# Nanobody design against a GNAT family N-acetyltransferase

The target was a GNAT family N-acetyltransferase from Acetobacterium, or possibly one domain of it.

Target sequence: MGDIMETIHEGKNKFYIGADEDDPIAQVNFSLENENKIVIEHVYVSRELREQGIGKILVEKMVDYAREEHKKITSRCSYADEILTKNKEYADIYEQQ

Starting nanobody, numbered sequentially along the chain: QVQLQESGGGLVQAGGSLRLSCAASGSVSDIIIMGWYRQAPGKQREFVAISGNILRILAGSVKGRFTISRDNAKNTVYLQMNSLEPEDTAVYYCNVLRRDVFYWGQGTQVTVSA

Predicted starting complex, target first:
């Protein structure tokens, strides 16, 4: 299997990788708790792409999105909570629940 | 700890090309992803490209113009930027994911004049 070339796409309350929003190879789903707070709900990475850091890139994408929207970020997803906690750069916008 | 050193930025006219380099040093075992983000004046940092083991991801706005490559023996990632536009003007930051932690370079300025 050769190299895979992809783009991060914006979907409905998600960012995803893959040709089809309904069948992505990886995605991060989010919701708005209120107009000032984004909640990461779930991170999915297909089995073939696990342990290659793709989920962590999607969490970073959520941080960049939250900063652009001038919002705080929190999470209901333990995977995302771990990444957000370990990266001190996110402390200014990460509200751990 | 991982230290990152970017190089290759500069001033170029629209339509021109630049090649950015970023060398990682320090604790470089277990680097999973190397890539590039950028921040234009007055804007938030945005994703440009990453190179993982088998996956390359590029922002839609640079697809077809930018190419990412990596020399694992030197722990160095490259961004070849062709057909540059004034909208590409930004500080470009090298980014590395090692285990669960992102490391960021100090940035290199790219300025594209009309």
């Amino acid at each position: 299997m050769g190299d895979i070339m992809e783009t991060i796409h914006e979907g409905k309350n998600k960012f995803y990788i893959g040709a089809d929003e309904d069948d992505p190879i990886a995605q991060v789903n989010f919701s708005l708790e209120n107009e000032n707070k984004i909640v990461i709900e779930h991170v999915y990475v297909s089995r073939e792409l696990r342990e290659q850091g793709i989920g962590k890139i999607l969490v970073e994408k959520m941080v960049d999105y939250a900063r652009e929207e001038h919002k705080k970020i929190t999470s209901r997803c333990s995977y995302a909570d771990e990444i957000l906690t370990k990266n001190k750069e996110y402390a200014d916008i990460y509200e751990q629940q | 700890q991982v230290q990152l050193q970017e190089s290759g930025g500069g001033l170029v006219q629209a339509g021109g090309s630049l090649r950015l380099s970023c060398a990682a040093s320090g604790s470089v075992s277990d680097i999973i992803i190397m890539g590039w983000y950028r921040q234009a004046p007055g804007k938030q940092r945005e994703f440009v490209a990453i190179s993982g083991n088998i996956l390359r991801i590029l922002a839609g706005s640079v697809k077809g113009r930018f190419t990412i490559s990596r020399d694992n023996a030197k722990n160095t990632v490259y961004l070849q930027m062709n057909s540059l536009e004034p909208e590409d003007t930004a500080v470009y930051y090298c980014n590395v994911l090692r285990r669960d932690v992102f490391y960021w370079g100090q940035g290199t300025q790219v300025t594209v004049s009309a």

All structures and binding outcomes were computed predictions, not measurements.

## Mutant 1

Together, p.Asn53Arg, p.Leu55Ile and p.Ile57Leu tightened the binder's predicted hold relative to the starting design. In CDR2, Arg53 lay against target Gln52, which the asparagine had only grazed. Ile55 kept target Ile4, Glu6 and Ile54 and added Leu49, while Leu57 kept target Ile8 and exchanged Thr7 for Glu6 and Ile17. Fuller hydrophobic packing may explain the gain. All three changes were carried forward.

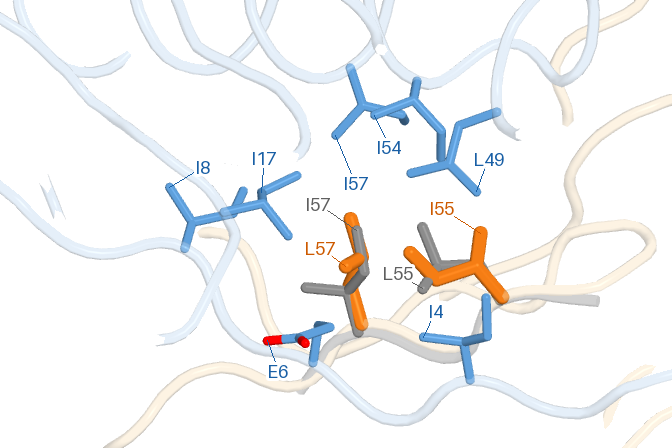
Binder changes p.Leu55Ile and p.Ile57Leu, with old side chains in gray, new ones in orange, and target residues including Ile4, Ile8, Ile17 and Leu49 in blue. The close-ups each come from a single predicted structure, whose polar contacts are dashed; the text follows the consensus of the predictions, so the two can differ.

## Mutant 2

The changes p.Ala59Leu, p.Leu97Arg and p.Asp100Glu badly hurt predicted binding. In CDR3, Asp100 had formed salt bridges with target Lys56 and Lys86, but the longer glutamate found no stable partner. Arg97 lost leucine's contact with target Lys56 and only skimmed Gly53. Binder position 59 remained marginal, so the weakened CDR3 contacts were the likelier cause.

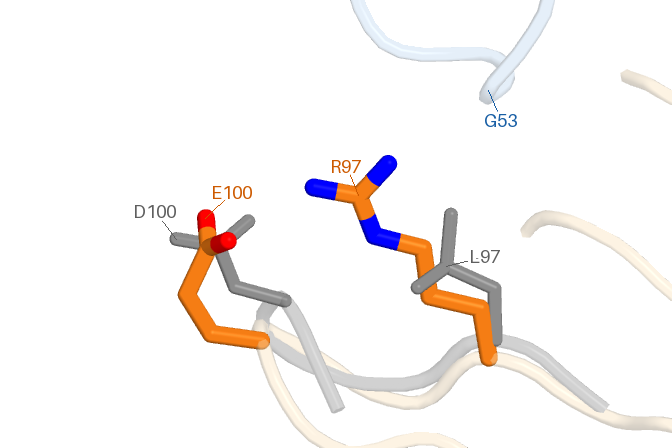
Changes p.Asp100Glu and p.Leu97Arg near target Gly53, with the old binder overlaid on the new pose.

## Mutant 3

The predicted verdict on p.Leu97Tyr with p.Phe102Thr was greatly reduced binding. Tyr97 gave up leucine's contacts with target Gly53 and Lys56. Phe102, also in CDR3, had covered target Lys56, Ile57 and Glu60, whereas the small threonine merely brushed Lys56. CDR3 apparently lost its packing on this helix with little in return.

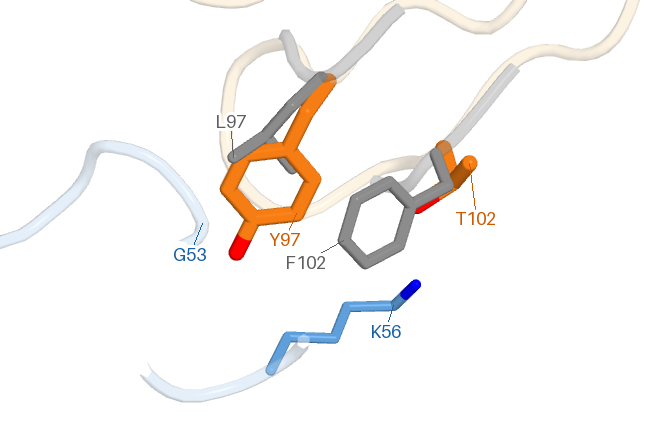
Changes p.Phe102Thr and p.Leu97Tyr near target Gly53 and Lys56, with the old binder overlaid on the new pose.

## Mutant 4

The short version for p.Ile33Glu, p.Ile54Gln and p.Leu58Ser: much worse binding was expected. No reliable complex emerged. Previously, binder Ile33 in CDR1 had touched target Gly53 and Ile57, while in CDR2 Ile54 had met target Leu49 and Gln52, and Leu58 target Met5. Making all three polar may have removed too much hydrophobic surface.

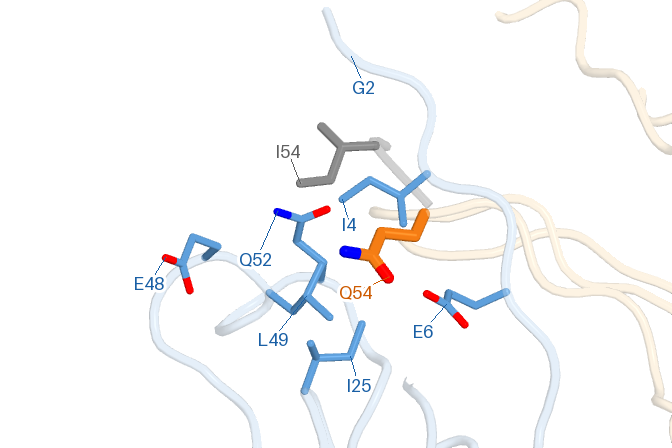
Change p.Ile54Gln near target Ile4, Glu48, Leu49 and Gln52, with the mutant overlaid on the earlier pose.

## Mutant 5

With p.Ile33Val and p.Asp100Phe, the modelled hold was far looser than for the best design so far, and the binder could not be placed with confidence. Valine shortened the side chain facing target Gly53 and Ile57. Phenylalanine could not replace aspartate's salt bridges to target Lys56 and Lys86, plausibly the greater loss.

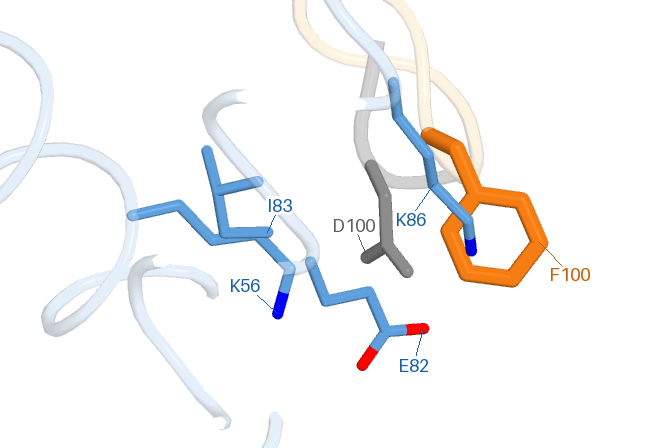
Change p.Asp100Phe near target Lys56, Glu82, Ile83 and Lys86, with the mutant overlaid on the earlier pose.

## Mutant 6

The pair p.Ile54Leu and p.Phe102Gln hurt predicted binding, and the binder shifted. Leu54 preserved the backbone hydrogen bond to target Ile4 but lost isoleucine's contacts with Leu49 and Gln52. Gln102 only grazed target Lys56, abandoning the broad contact of the aromatic ring. Neither replacement seemed to compensate for the packing it removed.

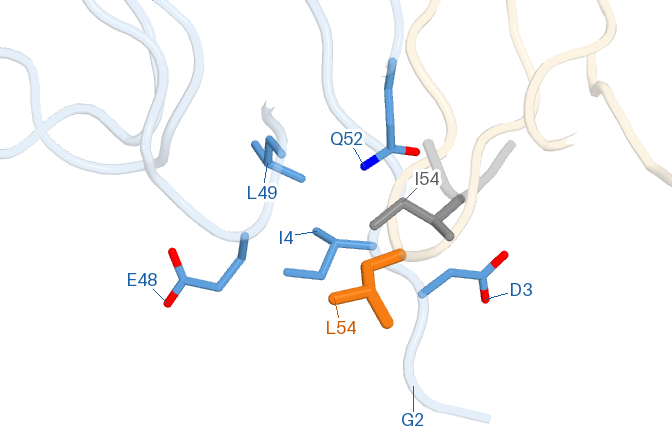
Change p.Ile54Leu near target Ile4, Glu48, Leu49 and Gln52.

## Mutant 7

For p.Ile32Asn with p.Phe102Glu, the computed verdict was reduced binding. In CDR1, Ile32 had rested on target Gln52, while Asn32 scarcely reached Glu51. Glu102 traded the ring's packing for a salt bridge to target Lys56. Binder Ile33 also moved from target Gly53 and Ile57 to Gln52. The new charge pair apparently did not cover the losses.

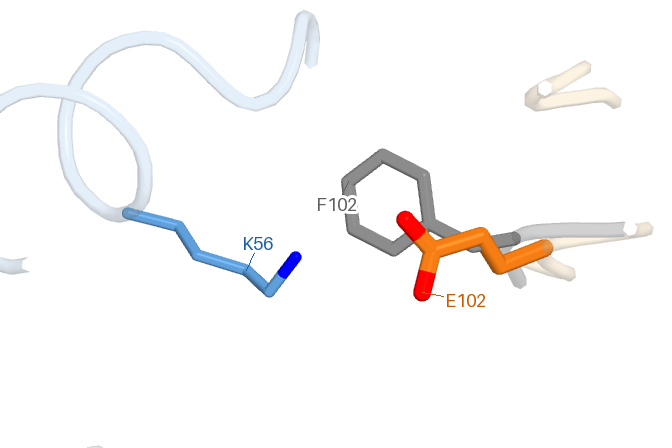
Change p.Phe102Glu beside target Lys56, with the old binder overlaid on the new pose.

## Mutant 8

In short, p.Arg56Lys with p.Asp100Ser was predicted to bind much worse, and gave no dependable pose. Arg56 in CDR2 had formed a salt bridge with target Asp3 and backbone bonds with Ile4 and Glu6. Lysine retained that positive charge, whereas Ser100 removed the negative charge facing target Lys56 and Lys86. Suspicion again fell on binder position 100, though it was not changed alone.

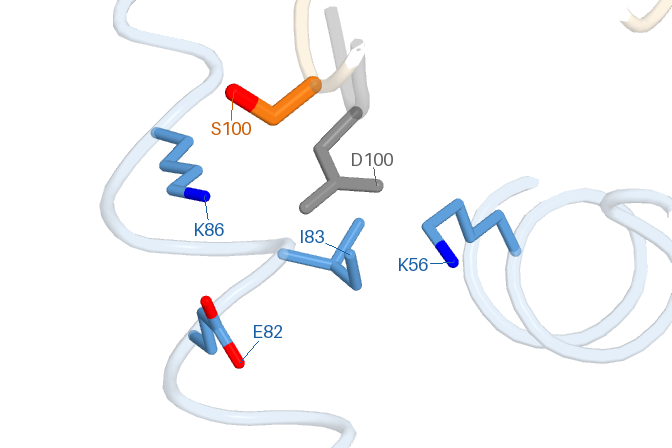
Change p.Asp100Ser near target Lys56, Glu82, Ile83 and Lys86, with the mutant overlaid on the earlier pose.

## Mutant 9

The changes p.Ile54Thr and p.Phe102Glu left the predicted hold tighter than for the best design so far. Threonine, beta-branched like isoleucine, kept the backbone bonds to target Ile4 and Gln52. Its hydroxyl added hydrogen bonds to Gln52 and the backbone of target Glu48, in place of hydrophobic packing. Glu102 again paired with target Lys56.

Mutant 7 had shared Glu102 and the same rearrangements elsewhere, so the difference probably lay in gaining Thr54, retaining binder Ile32, or both. The two changes were kept.

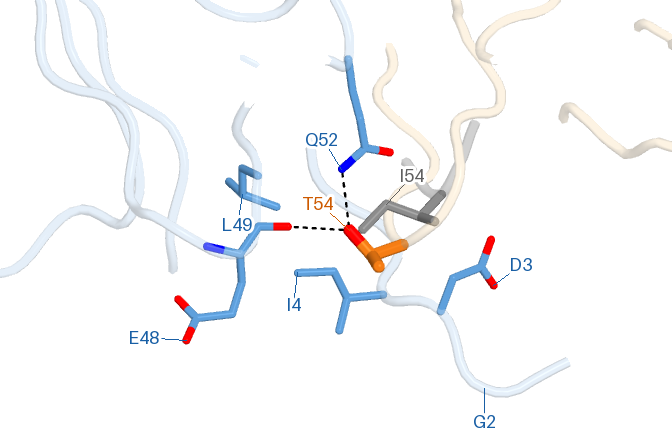
Change p.Ile54Thr near target Ile4, Glu48, Leu49 and Gln52.

## Mutant 10

Combining p.Gly52Ser and p.Arg56Asn severely hurt predicted binding, leaving no trustworthy complex. Binder Gly52 had sat at the edge of target Asp3 and Gln52, where a side chain might crowd the interface or strain CDR2. Asn56 lacked arginine's reach and its charge for target Asp3. Their effects could not be separated.

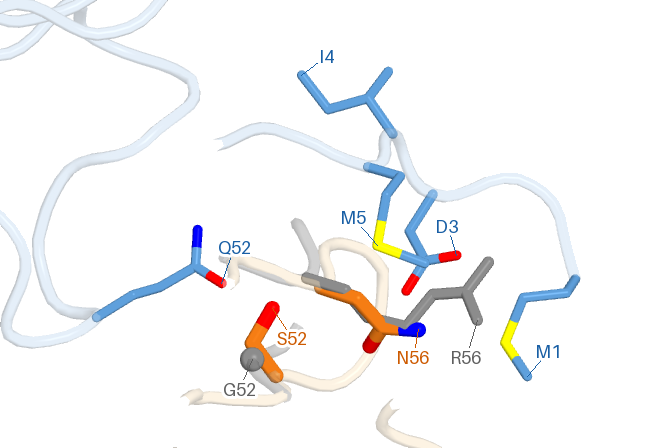
Changes p.Arg56Asn and p.Gly52Ser near target Asp3, Met5 and Gln52, with the mutant overlaid on the earlier pose.

## Mutant 11

The modelled verdict on p.Ile55Thr, p.Leu57Thr and p.Glu102Asp was sharply reduced binding, with the binder's placement unresolved. Binder Ile55 and Leu57 had covered a largely hydrophobic patch including target Ile4, Ile8, Ile17 and Leu49. Threonines were probably too small and polar for it, and the shorter Asp102 may have struggled to reach target Lys56.

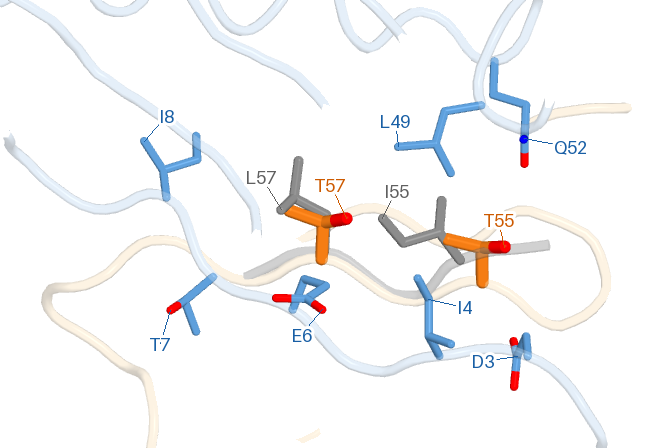
Changes p.Ile55Thr and p.Leu57Thr near target Ile4, Glu6, Ile8 and Leu49, with the mutant overlaid on the earlier pose.

## Mutant 12

The short version for p.Val28Thr, p.Arg53Asn and p.Glu102Tyr: binding was predicted to be far worse. Binder position 28, in CDR1, stayed off the target. Asn53 kept the backbone bond to target Gln52 but lost arginine's packing there. Tyr102 touched target Lys56 without a salt bridge, and binder Phe47 and Leu58 lost contacts with target Ile8. These modest losses only partly explained so large a drop.

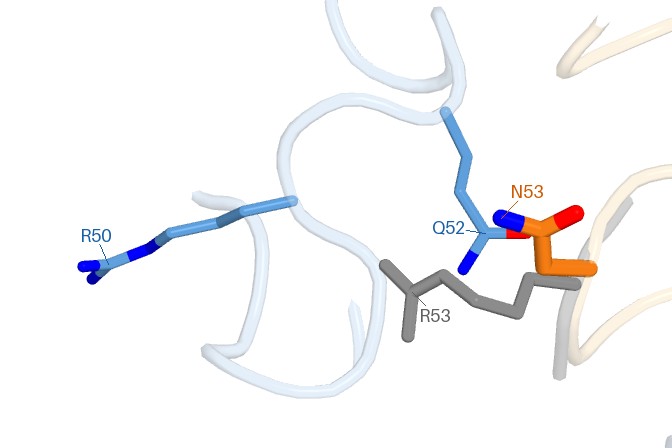
Change p.Arg53Asn near target Arg50 and Gln52.

## Mutant 13

With p.Ile32Tyr and p.Ile55Leu, the computed hold was much looser than for the best design so far. Tyr32 lost isoleucine's contact with target Gln52 and found no replacement, perhaps because of its bulk. Leu55 kept target Ile4, Glu6 and Leu49 and added Ile54, so its contacts offered no explanation for the decline.

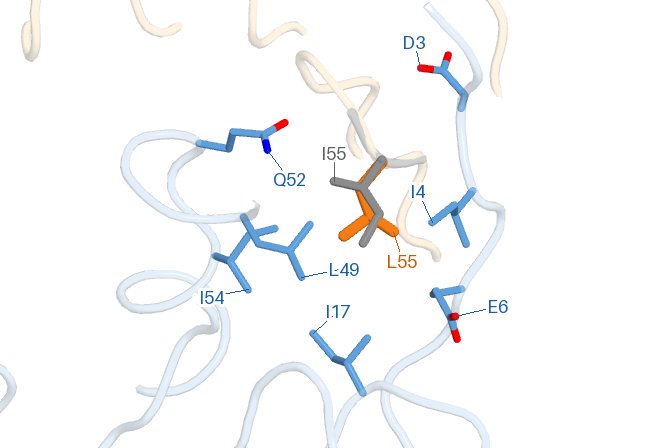
Change p.Ile55Leu near target Ile4, Glu6, Leu49 and Ile54.

## Mutant 14

The reversions p.Ile55Leu and p.Leu57Ile greatly hurt predicted binding. Leu55 behaved as in mutant 13. Binder Ile57, however, touched only target Ile54, where leucine had reached target Glu6, Thr7, Ile8, Ile17 and Ile57. Binder Thr54 also lost its bond to target Glu48, and binder Glu102 approached the like-charged target Glu60. Side-chain branching seemed to matter here even with size unchanged.

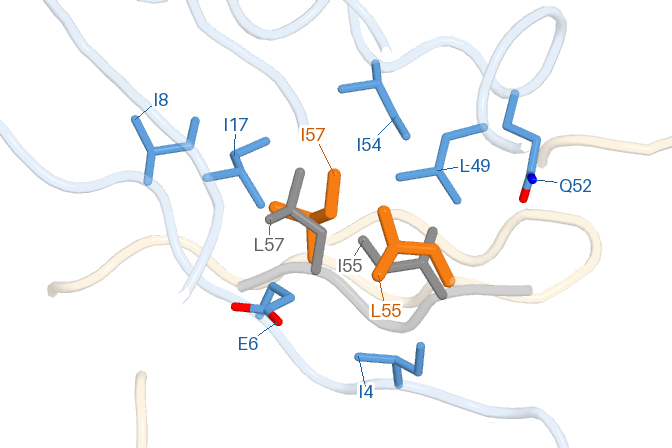
Changes p.Ile55Leu and p.Leu57Ile near target Ile4, Ile8, Ile17 and Ile54.

## Mutant 15

The predicted verdict on p.Ile32Arg with p.Ile33Ser was improved binding. Both isoleucines had leaned against target Gln52. Arg32 instead formed a salt bridge with target Glu51, and Ser33 hydrogen-bonded to the Gln52 backbone. Binder Leu58 and Gly60 gained backbone bonds to target Thr7, although some contacts with Ile8 were lost. Polar partners appeared to suit the polar target loop facing CDR1, and both changes were carried forward.

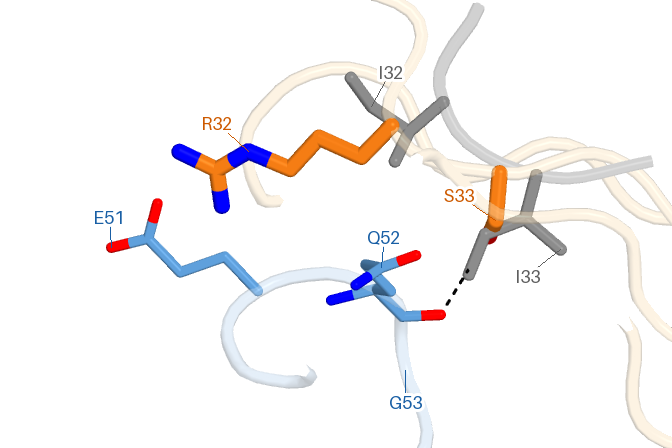
Changes p.Ile32Arg and p.Ile33Ser near target Glu51, Gln52 and Gly53.

## Mutant 16

In brief, p.Arg53His, p.Leu58Gly and p.Leu97Val were expected to bind far worse, and no credible pose was found. Binder Arg53 and Leu97 had both contacted target Gln52. Leu58 had rested on target Met5 while its backbone bonded to Glu6 and Thr7. Glycine removed that side chain and may have made the strand pairing too flexible, though the other changes could also have contributed.

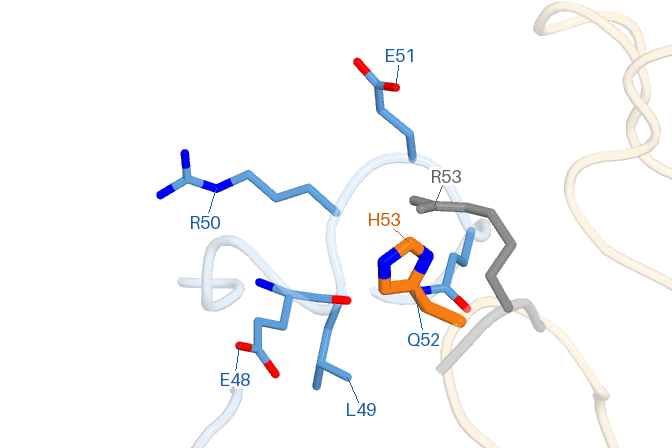
Change p.Arg53His near target Glu48, Arg50, Glu51 and Gln52, with the mutant overlaid on the earlier pose.

## Mutant 17

The changes p.Arg53Gly, p.Arg56Leu and p.Leu58Val left the predicted hold about as it was. Gly53 still bonded to target Gln52 through its backbone. Leu56 lost the salt bridge to target Asp3 and the backbone bond to Ile4, but still lay against Asp3 and Met5. Val58 reproduced leucine's contacts. Neither arginine seemed essential in this combination, but the best design so far was retained.

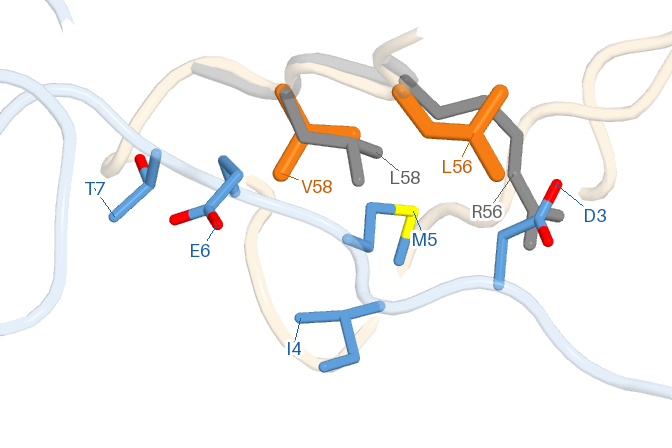
Changes p.Arg56Leu and p.Leu58Val along target Asp3 to Thr7.

## Mutant 18

The pair p.Arg32Ser and p.Ala59Leu was roughly neutral for predicted binding and was not adopted. Ser32 replaced the salt bridge to target Glu51 with a hydrogen bond to its backbone, which may have served as well. Leu59, like alanine, only brushed target Thr7. Some CDR2 contacts with target Ile4 and Met5 disappeared without evident cost.

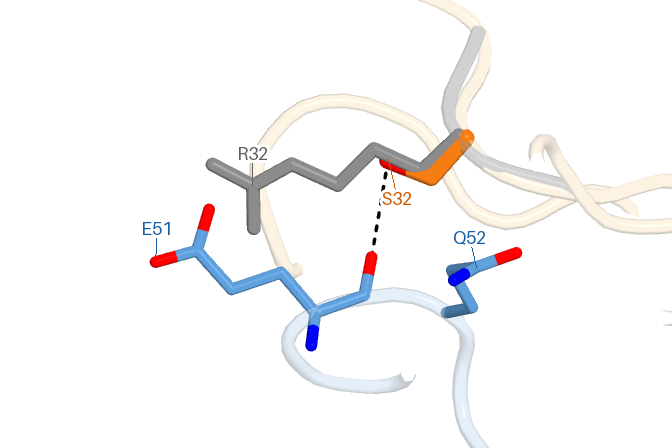
Change p.Arg32Ser near target Glu51 and Gln52.

## Final design

Mutant 15 was the best overall, with a confidently modelled interface and far better predicted binding than the start. It carried p.Ile32Arg, p.Ile33Ser, p.Asn53Arg, p.Ile54Thr, p.Leu55Ile, p.Ile57Leu and p.Phe102Glu.

Final sequence: QVQLQESGGGLVQAGGSLRLSCAASGSVSDIRSMGWYRQAPGKQREFVAISGRTIRLLAGSVKGRFTISRDNAKNTVYLQMNSLEPEDTAVYYCNVLRRDVEYWGQGTQVTVSA

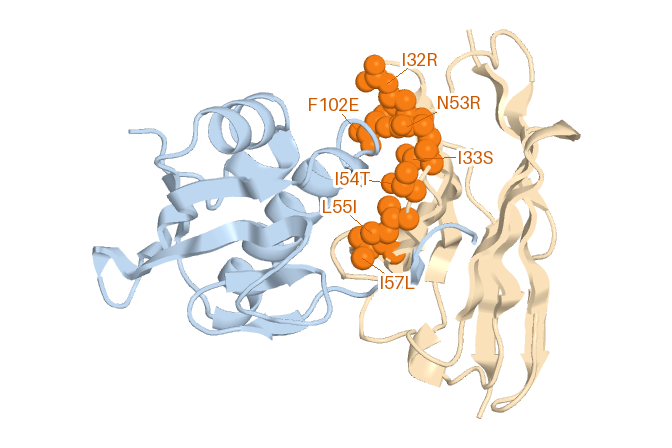
The final complex, with the target in pale blue, the binder in pale orange, and side chains differing from the start as orange spheres.

## What the predictions favored

Every mutant combined changes, so these preferences were inferred. CDR2 formed the core, pairing its backbone with target Ile4 to Thr7. The predictions favored binder Ile55 and Leu57 on the neighboring hydrophobic patch, leucine or valine at 58 against target Met5, and threonine at 54 to hydrogen-bond with target Glu48 and Gln52. Binder position 56 accepted arginine or leucine.

Around this core, they favored specific polar partners: binder arginine or serine at 32 for target Glu51, serine at 33 for the target Gln52 backbone, and glutamate at 102 for target Lys56. In the unchanged framework, Tyr37 and Arg45 met target Glu60 and Glu89, respectively, while Phe47 lay against target Ile57.

The combinations to avoid put threonines at binder 55 and 57, restored Leu55, placed serine or glycine at 58, or replaced Gly52. Every mutant that altered binder Leu97 or Asp100 was also predicted to bind far worse, which argued for keeping both, even though Asp100 made no steady target contact in the final model.